# Designing a nanobody against a DUF4286 domain-containing protein

The target is a DUF4286 domain-containing protein from a Flavobacteriaceae bacterium.

Target sequence: MIIYNITAVVEPSQLNSWQAFTSSFLKGLMKTNFFTAVKYCKIYTPSNEAPSFSIQCTTSSQERLLSFLEEHAQDFDQMVAEAFGDQVLLFKTTLEEIEHLSSS

Starting nanobody, numbered sequentially rather than by an antibody scheme: QVQLVESGGGLVQAGGSLRLSCAASGFTGSPYRMAWYRQAPGKEREWVAAIYILYDIIKYADSVKGRFTISRDNAKNTVYLQMNSLKPEDTAVYYCYVRRRRGYWGQGTQVTVSA

Predicted starting complex, target first:
């Protein structure tokens, strides 16, 4: 299981606009049909650091993630740049789930 | 072969309106992004408006917000730009841009706004 994680660092003045943008953006990610799940999380940071968020997109394999990136990644970067310029910074990390333990 | 045909440009007085159209033919599959750009004499080409189709997100450059409206006709792969309250500084060649994986540019249509 592969998780494509996007960390967004958001200027405080852009928080309301960012939340409105992500509402539509998360739905669009699911409509690409490359992800089985998309999670949107707040990253807790010290009060002197800019607000940060995580968008975690789950897919079956690195090969499928590469296909998504080739076909769709340009749109995400361009939408954020057009909407926020440098007031939202994006960082991308690819994670592989090695172990999953759950209580049940 | 993909072709983009722009139309609707012309000469208009300040405060007037124009509607640009861009018809895409030969395009395989549904586009992911449809956009308008413009280039004034002696300036770099600048983005004006875009539609991100899978996301249903529309964005505008600050200089045109509230005056310009981008829209599309899904059935015809056609994108429109309704330009209201035109100003002399809107004078430019307007280009449509349509992309799935590969993007294509139109040849441009001249918009001239007289004082």
């Amino acid at each position: 299981m592969i998780i494509y994680n996007i960390t967004a660092v958001v200027e405080p003045s852009q928080l309301n606009s960012w939340q409105a943008f992500t509402s539509s953006f998360l739905k669009g990610l699911m409509k690409t049909n490359f992800f089985t799940a998309v999670k949107y999380c707040k990253i807790y940071t010290p009060s002197n650091e800019a607000p940060s968020f995580s968008i975690q997109c789950t897919t079956s394999s690195q090969e499928r993630l590469l296909s998504f990136l080739e076909e769709h990644a340009q749109d995400f970067d361009q939408m954020v740049a057009e909407a926020f310029g440098d007031q939202v910074l994006l960082f991308k990390t690819t994670l592989e789930e090695i172990e999953h333990l759950s209580s049940s | 072969q993909v072709q983009l045909v722009e139309s609707g440009g012309g000469l208009v007085q300040a405060g007037g309106s124009l509607r640009l159209s861009c018809a895409a033919s030969g395009f395989t599959g549904s586009p992911y992004r449809m956009a308008w750009y413009r280039q004034a004499p002696g300036k770099e080409r600048e983005w004006v408006a875009a539609i991100y189709i899978l996301y249903d997100i529309i964005k505008y450059a600050d200089s045109v917000k509230g005056r310009f409206t981008i829209s599309r006709d899904n059935a015809k792969n056609t994108v429109y730009l309704q330009m209201n309250s035109l100003k002399p500084e809107d004078t430019a060649v307007y280009y449509c841009y349509v992309r799935r994986r590969r993007g294509y540019w139109g040849q441009g249509t001249q918009v001239t706004v007289s004082a």

Nothing here has been measured at the bench: the structures and all effects on binding are computed predictions.

1. What happens when the binder loses two hydroxyl groups, through Tyr32Phe in CDR1 and Tyr55Phe in CDR2? Predicted binding is greatly reduced. In the starting design, Tyr32 hydrogen-bonds to target Glu71 and rests against Glu71 and His72, while Tyr55 lies on target Phe25, Gly28, Leu29 and Met79. The variant cannot be placed reliably on the target. Losing the hydrogen bond may be the cause, but the two substitutions cannot be judged separately.

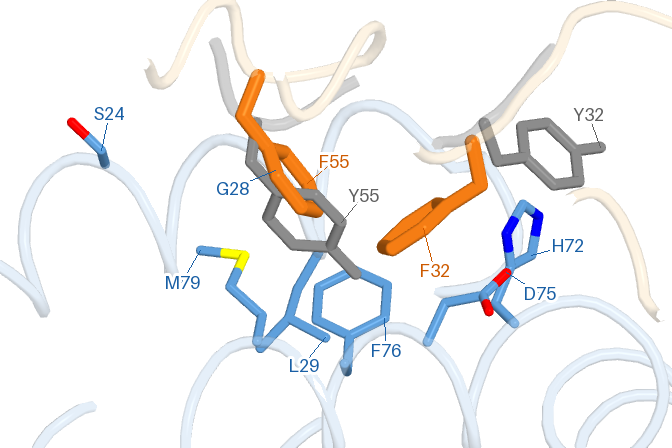
Tyr32Phe and Tyr55Phe, with old side chains in gray, new ones in orange, and target residues including Gly28, Leu29, His72 and Met79 in blue. Dashes in these pictures mark polar contacts in a single prediction; the discussion ignores those that don't recur across predictions.

2. How does a larger ring in CDR1, Tyr32Trp, compare with the starting design? It is predicted to bind worse, and its position on the target is uncertain. Tryptophan is aromatic and can donate a hydrogen bond, but its shape probably cannot reproduce the fit of tyrosine against target Glu71 and His72.

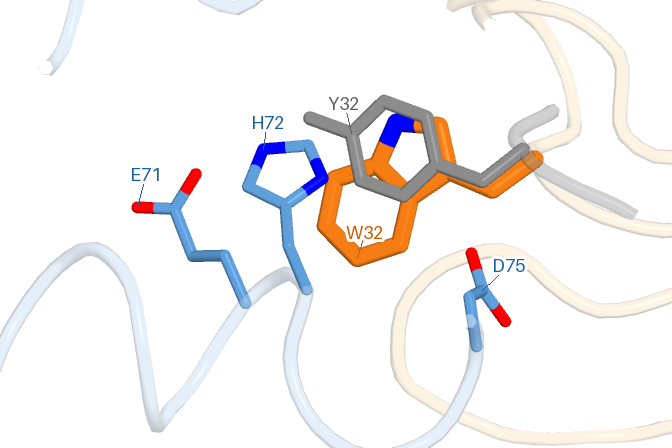
Tyr32Trp beside target Glu71, His72 and Asp75.

3. And a small side chain at the same place, Tyr32Ala? This is predicted to weaken binding sharply, again with no dependable binding geometry. Alanine has neither the ring that meets target His72 nor the hydroxyl that bonds to Glu71, which suggests that the tyrosine helps anchor the binder.

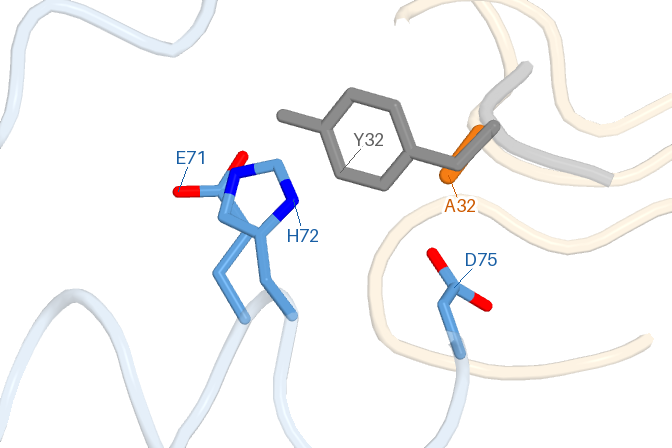
Tyr32Ala with target Glu71, His72 and Asp75.

4. What comes of exchanging one positive residue for another in CDR3, with Arg100Lys? Predicted binding is essentially unchanged, and the starting design remains the running best. Arg100 forms a salt bridge with target Glu71, whereas lysine finds no lasting partner. The neighboring binder Arg99 also loses its hydrogen bond to target Gln74. Neither interaction seems to contribute much, perhaps because water competes well for these polar groups.

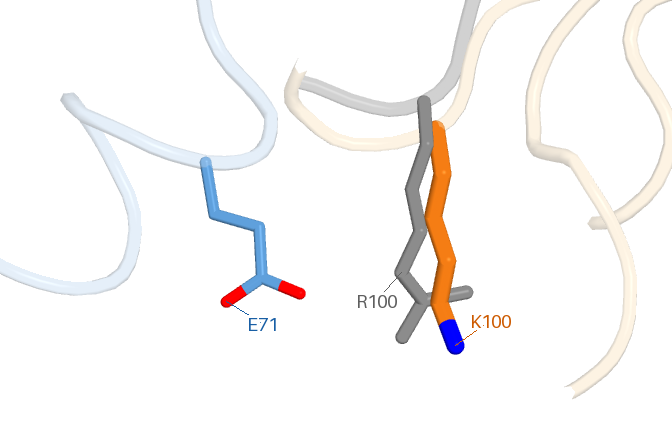
Arg100Lys near target Glu71.

5. What is the effect of removing a charge in CDR2 with Lys59Met? The variant is predicted to bind much better and becomes the running best. Lys59 touches only target Ala83 and forms no salt bridge with the nearby Glu82. Methionine keeps that contact and also settles against target Met79 and Glu82. A plausible reading is that it packs more fully while avoiding the cost of partly burying an unpaired charge.

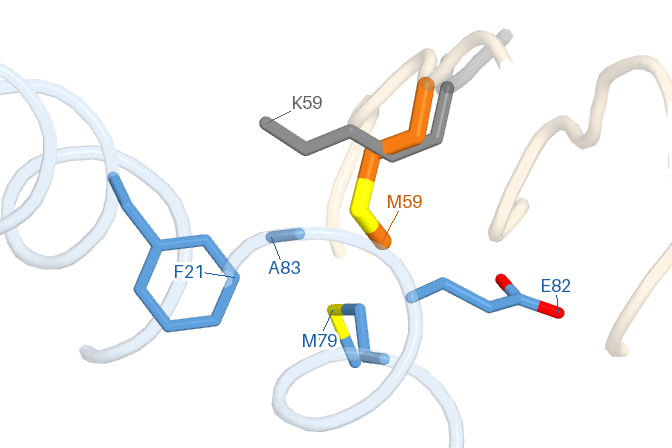
Lys59Met among target Phe21, Met79, Glu82 and Ala83.

6. With Met59 in place, how do Tyr55Ala in CDR2 and Arg101Gly in CDR3 fare together? Predicted binding is improved, and both are carried forward. Ala55 gives up the ring's contacts with target Phe25, Gly28 and Leu29 and retains Met79. Gly101 only grazes target Glu71, where arginine made a salt bridge. Elsewhere, binder Leu54 reaches target Lys31, and binder Arg99 gains a hydrogen bond to the target's Glu71 backbone and contact with Asp75, although binder Ile57 leaves Met79. Smaller side chains may let the loops seat differently, but neither substitution can take the credit alone.

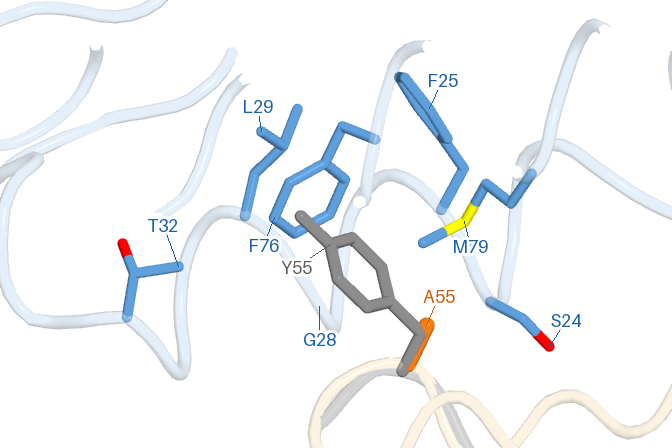
Tyr55Ala facing target Phe25, Gly28, Leu29 and Met79.

7. What does Tyr52Phe, in CDR2, do to this new running best? It is predicted to weaken binding. Tyr52 lies against target Asp75, Met79 and Glu82, and hydrogen-bonds to Glu82 and the Met79 backbone. Phenylalanine keeps the packing and adds target Gln78, but makes neither hydrogen bond. The hydroxyl therefore appears to matter in its own right.

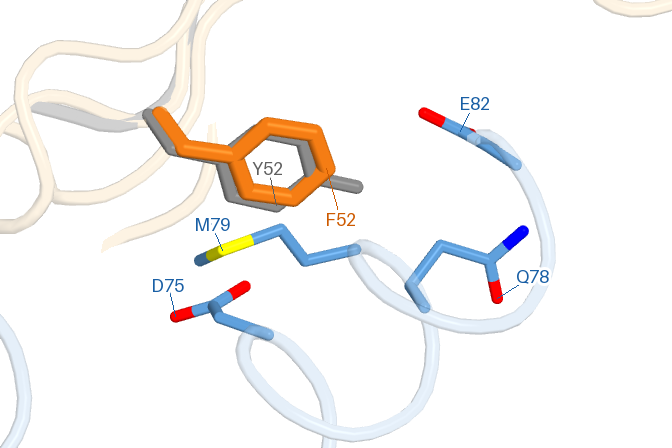
Tyr52Phe against target Asp75, Gln78, Met79 and Glu82.

8. How does the binder respond to the adjacent CDR1 substitutions Tyr32Met and Arg33Trp? It is predicted to bind far worse, and no trustworthy model of the complex emerges. Methionine lacks the hydroxyl that bonds to target Glu71, and tryptophan lacks the charge that pairs Arg33 with target Glu82. Either loss, or both, could be responsible.

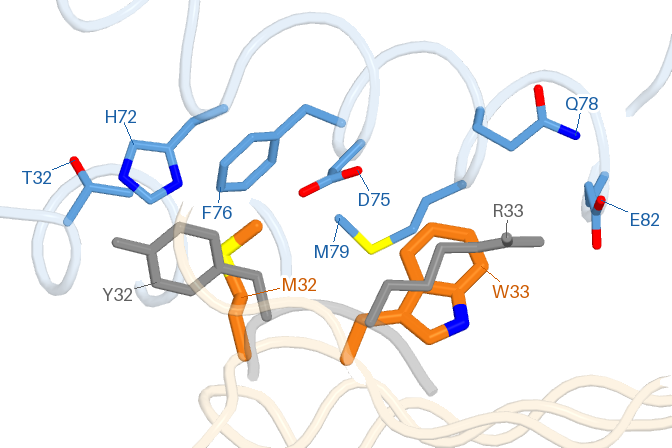
Tyr32Met and Arg33Trp with target residues including His72, Asp75, Gln78 and Glu82.

9. What if binder position 33 alone becomes neutral and polar, with Arg33Gln? Predicted binding is reduced. The salt bridge to target Glu82 gives way to hydrogen bonds with target Asp75 and Gln78. On this acidic stretch of helix, a paired positive charge seems to be worth more than those neutral bonds.

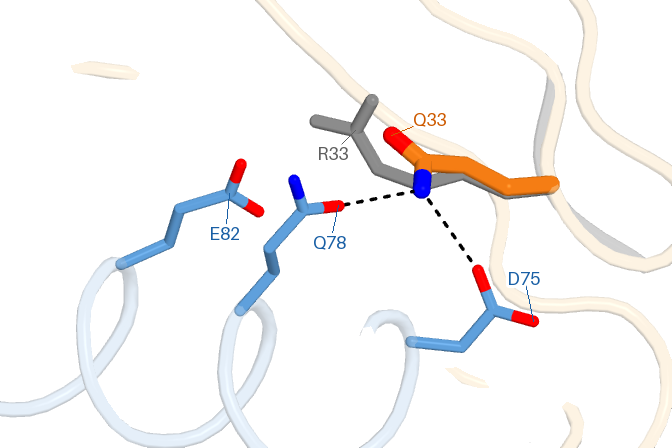
Arg33Gln next to target Asp75, Gln78 and Glu82.

10. What about a hydroxyl without a ring in CDR2, Tyr52Ser? The substitution is predicted to weaken binding severely, leaving the binder's placement unresolved. Serine is probably too short to reach target Glu82 and the Met79 backbone, and it offers little surface to replace the ring.

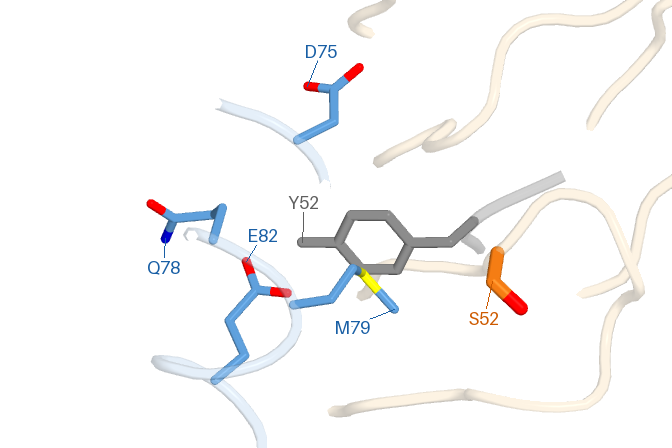
Tyr52Ser with target Asp75, Gln78, Met79 and Glu82.

11. How does returning a ring to binder position 55, with Ala55Phe, turn out? Predicted binding is greatly reduced. Alanine touches only target Met79, while phenylalanine also covers Phe25, Gly28 and Leu29, and binder Ile57 regains its contact with Met79. These added contacts do not explain the result. The ring may hinder the seating of the rest of the interface, but that is conjecture.

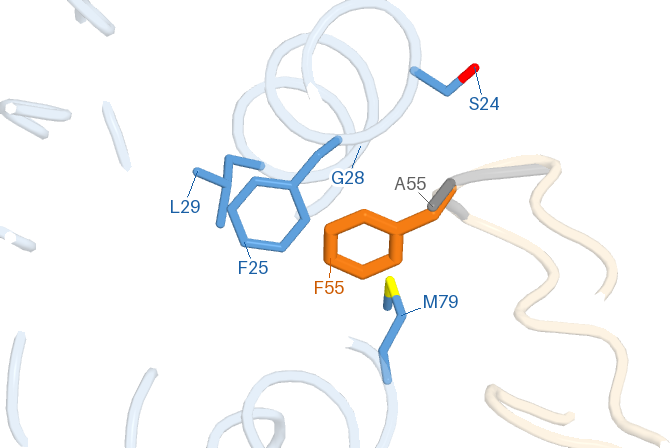
Ala55Phe facing target Ser24, Phe25, Gly28, Leu29 and Met79.

12. What follows from placing a short amide in CDR2, with Tyr52Asn? This variant is predicted to bind much worse. Asn52 hydrogen-bonds to target Ser24 and abandons the tyrosine's site at Asp75, Met79 and Glu82. Binder Tyr32 also moves, from target Glu71 and His72 to Gly28, Asp75 and Phe76. The whole binder appears to shift, suggesting that Tyr52 helps set its orientation.

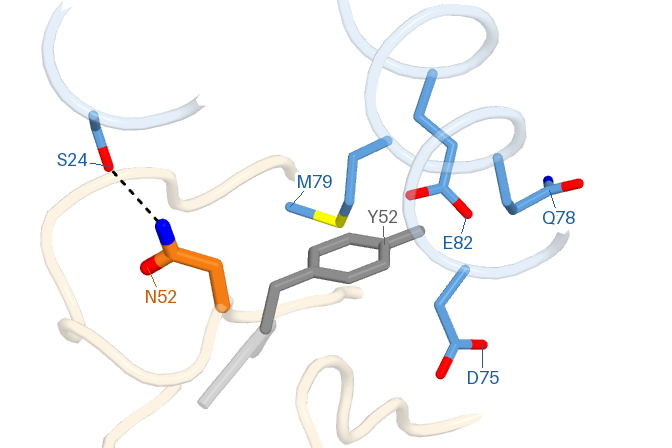
Tyr52Asn with target Ser24, Asp75, Met79 and Glu82.

13. How does a positive charge at that position, Tyr52Lys, compare? Predicted binding falls steeply, and the complex cannot be modelled with confidence. Lysine could in principle pair with target Asp75 or Glu82, but a flexible chain is probably a poor stand-in for a flat ring that holds a hydroxyl in place.

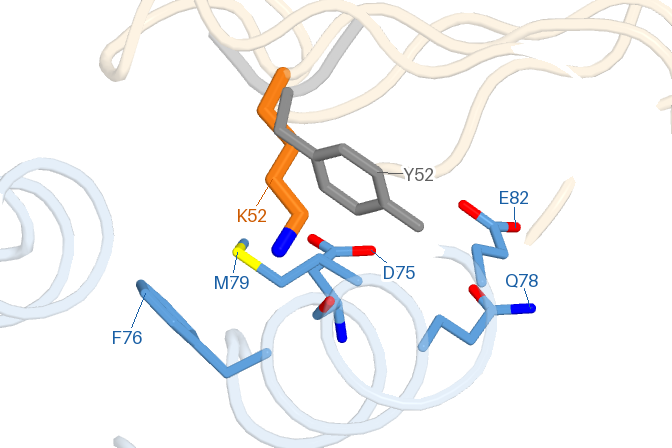
Tyr52Lys, laid onto the earlier design's pose, with target Asp75, Phe76, Gln78, Met79 and Glu82.

14. And Tyr52Arg, whose charged group is flat? It too is predicted to bind far worse, with no reliable placement. Arginine can stack and donate hydrogen bonds, yet it does not substitute for the tyrosine against target Asp75, Met79 and Glu82. Shape seems to count for more here than complementary charge.

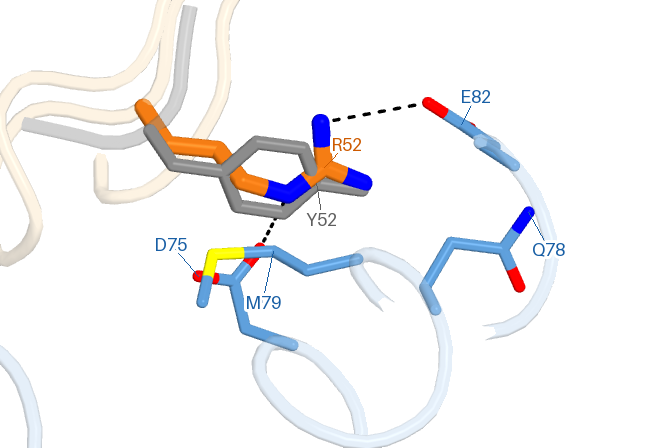
Tyr52Arg beside target Asp75, Gln78, Met79 and Glu82.

15. What happens when Ala55Phe in CDR2 is combined with Gly101Arg in CDR3? Predicted binding is reduced, so the running best keeps Ala55 and Gly101. Phe55 again extends from target Met79 to Phe25, Gly28 and Leu29, and Arg101 forms salt bridges to target Glu70 and Glu71, which glycine cannot. Binder Ile57 gains contacts, but the binder loses the packing of Tyr52 on target Glu82, of Leu54 on target Lys31, and the Arg99 bond to the target's Glu71 backbone. The drop is smaller than with Ala55Phe alone, so arginine may partly offset the ring's cost.

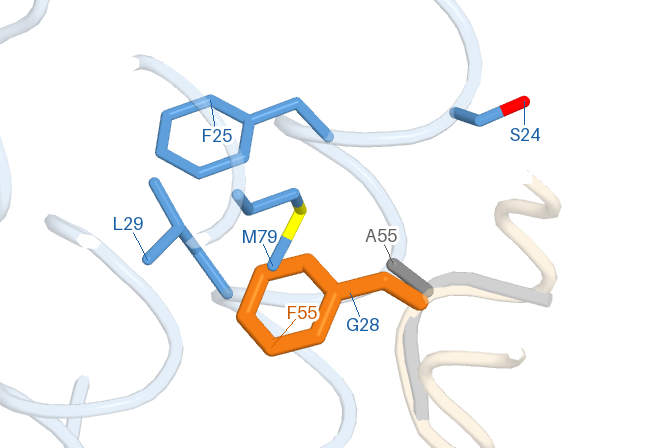
Ala55Phe in this variant, with target Phe25, Gly28, Leu29 and Met79.

16. What does a short polar side chain in CDR2, Met59Thr, bring? It is predicted to strengthen binding, and this variant becomes the running best. Threonine gives up methionine's contacts with target Met79 and Ala83, but stays against Glu82 and hydrogen-bonds to it. Binder Ile57 picks up target Phe25, while binder Arg99 loses a hydrogen bond to target Gln74 and its packing on Asp75. The gain plausibly comes from giving Glu82 another polar partner alongside binder Arg33 and Tyr52.

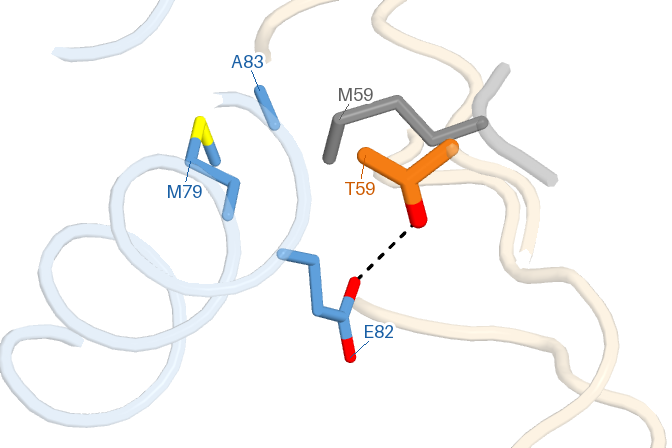
Met59Thr next to target Met79, Glu82 and Ala83.

17. How do Thr59Lys in CDR2 and Arg99Asn in CDR3 perform as a pair? Predicted binding is sharply reduced. Lys59 touches target Ala83 instead of bonding to Glu82, and binder Ile57 slips off target Phe25. Asn99 makes a neutral hydrogen bond to target Asp75, where arginine formed a salt bridge and also leaned on Gln74. Both substitutions could contribute, and their shares are unknown.

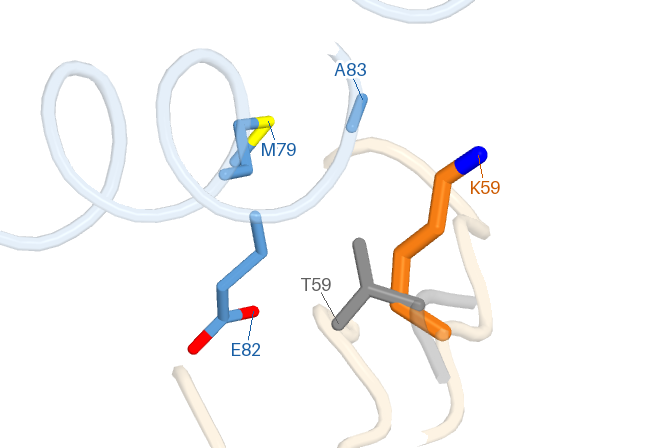
Thr59Lys with target Met79, Glu82 and Ala83.

18. What is the effect of a longer, more flexible hydrophobic residue in CDR2, Leu54Met? Predicted binding stays about the same, and the running best keeps leucine. Both side chains rest on target Lys31 and Thr32. Methionine also reaches target His72, with no evident benefit.

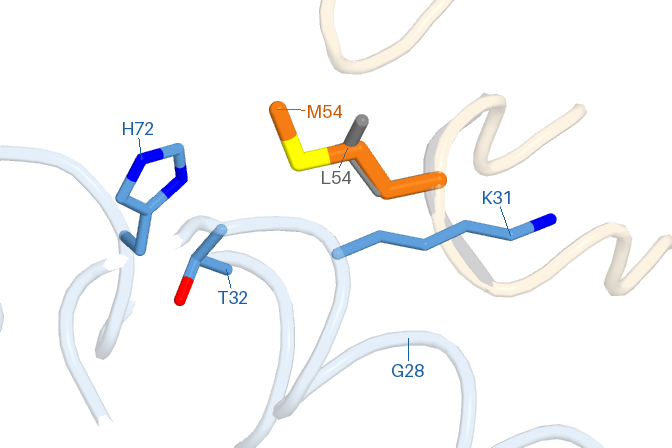
Leu54Met among target Gly28, Lys31, Thr32 and His72.

19. What does adding a ring to CDR3, with Gly101Tyr, do? It leaves predicted binding roughly unchanged, so glycine stays. Gly101 has no persistent contact, whereas tyrosine lies against target Glu71 and hydrogen-bonds to it. That glutamate already has a partner in binder Tyr32, and another may only repay the cost of immobilizing a large side chain.

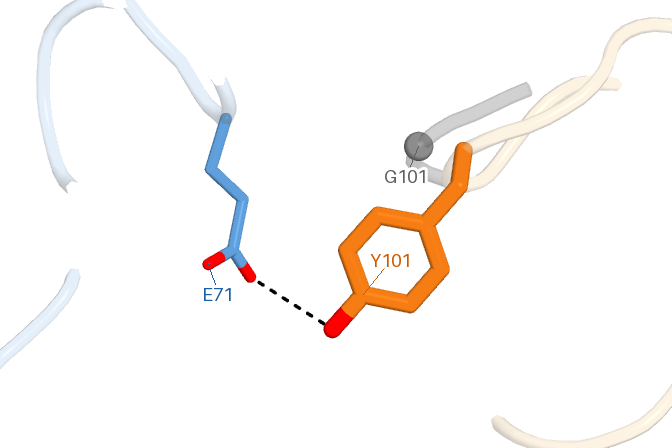
Gly101Tyr near target Glu71.

The best design overall is variant 16, which differs from the start by Tyr55Ala, Lys59Thr and Arg101Gly. It is predicted to bind far better than the starting nanobody, and its interface is modelled with confidence.

Final sequence: QVQLVESGGGLVQAGGSLRLSCAASGFTGSPYRMAWYRQAPGKEREWVAAIYILADIITYADSVKGRFTISRDNAKNTVYLQMNSLKPEDTAVYYCYVRRGRGYWGQGTQVTVSA

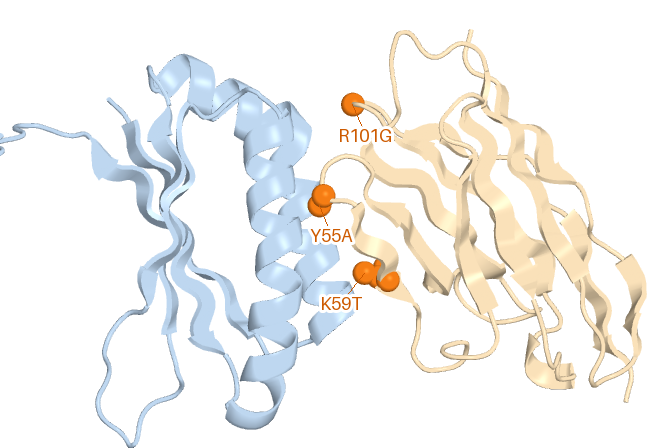
The whole final complex, with the target in pale blue, the binder in pale orange, and the side chains that differ from the start as orange spheres.

The predictions favor a binder that meets the target's acidic helical face, from Glu71 to Glu82, with precisely placed polar groups. Two binder tyrosines appear to carry the interface: Tyr32 at target Glu71 and His72, and Tyr52 at target Asp75, Met79 and Glu82. Every variant that replaces either is predicted to bind worse. Target Glu82 is a hub, also receiving a salt bridge from binder Arg33, a hydrogen bond from Thr59 and packing from framework Trp47. At binder position 59, threonine is favored over methionine, and methionine over lysine. Binder Arg99 pairs with target Asp75 and looks worth keeping, though it is never changed alone.

Toward the target's other helix, the predictions favor modest nonpolar side chains: leucine or methionine at binder position 54 and alanine at 55, while the untested Ile57 covers target Phe21, Ser24 and Phe25. Binder positions 100 and 101 are more forgiving. What the predictions disfavor is replacing either anchoring tyrosine, removing the charge at binder position 33, or putting phenylalanine at 55, even though that ring touches more of the target.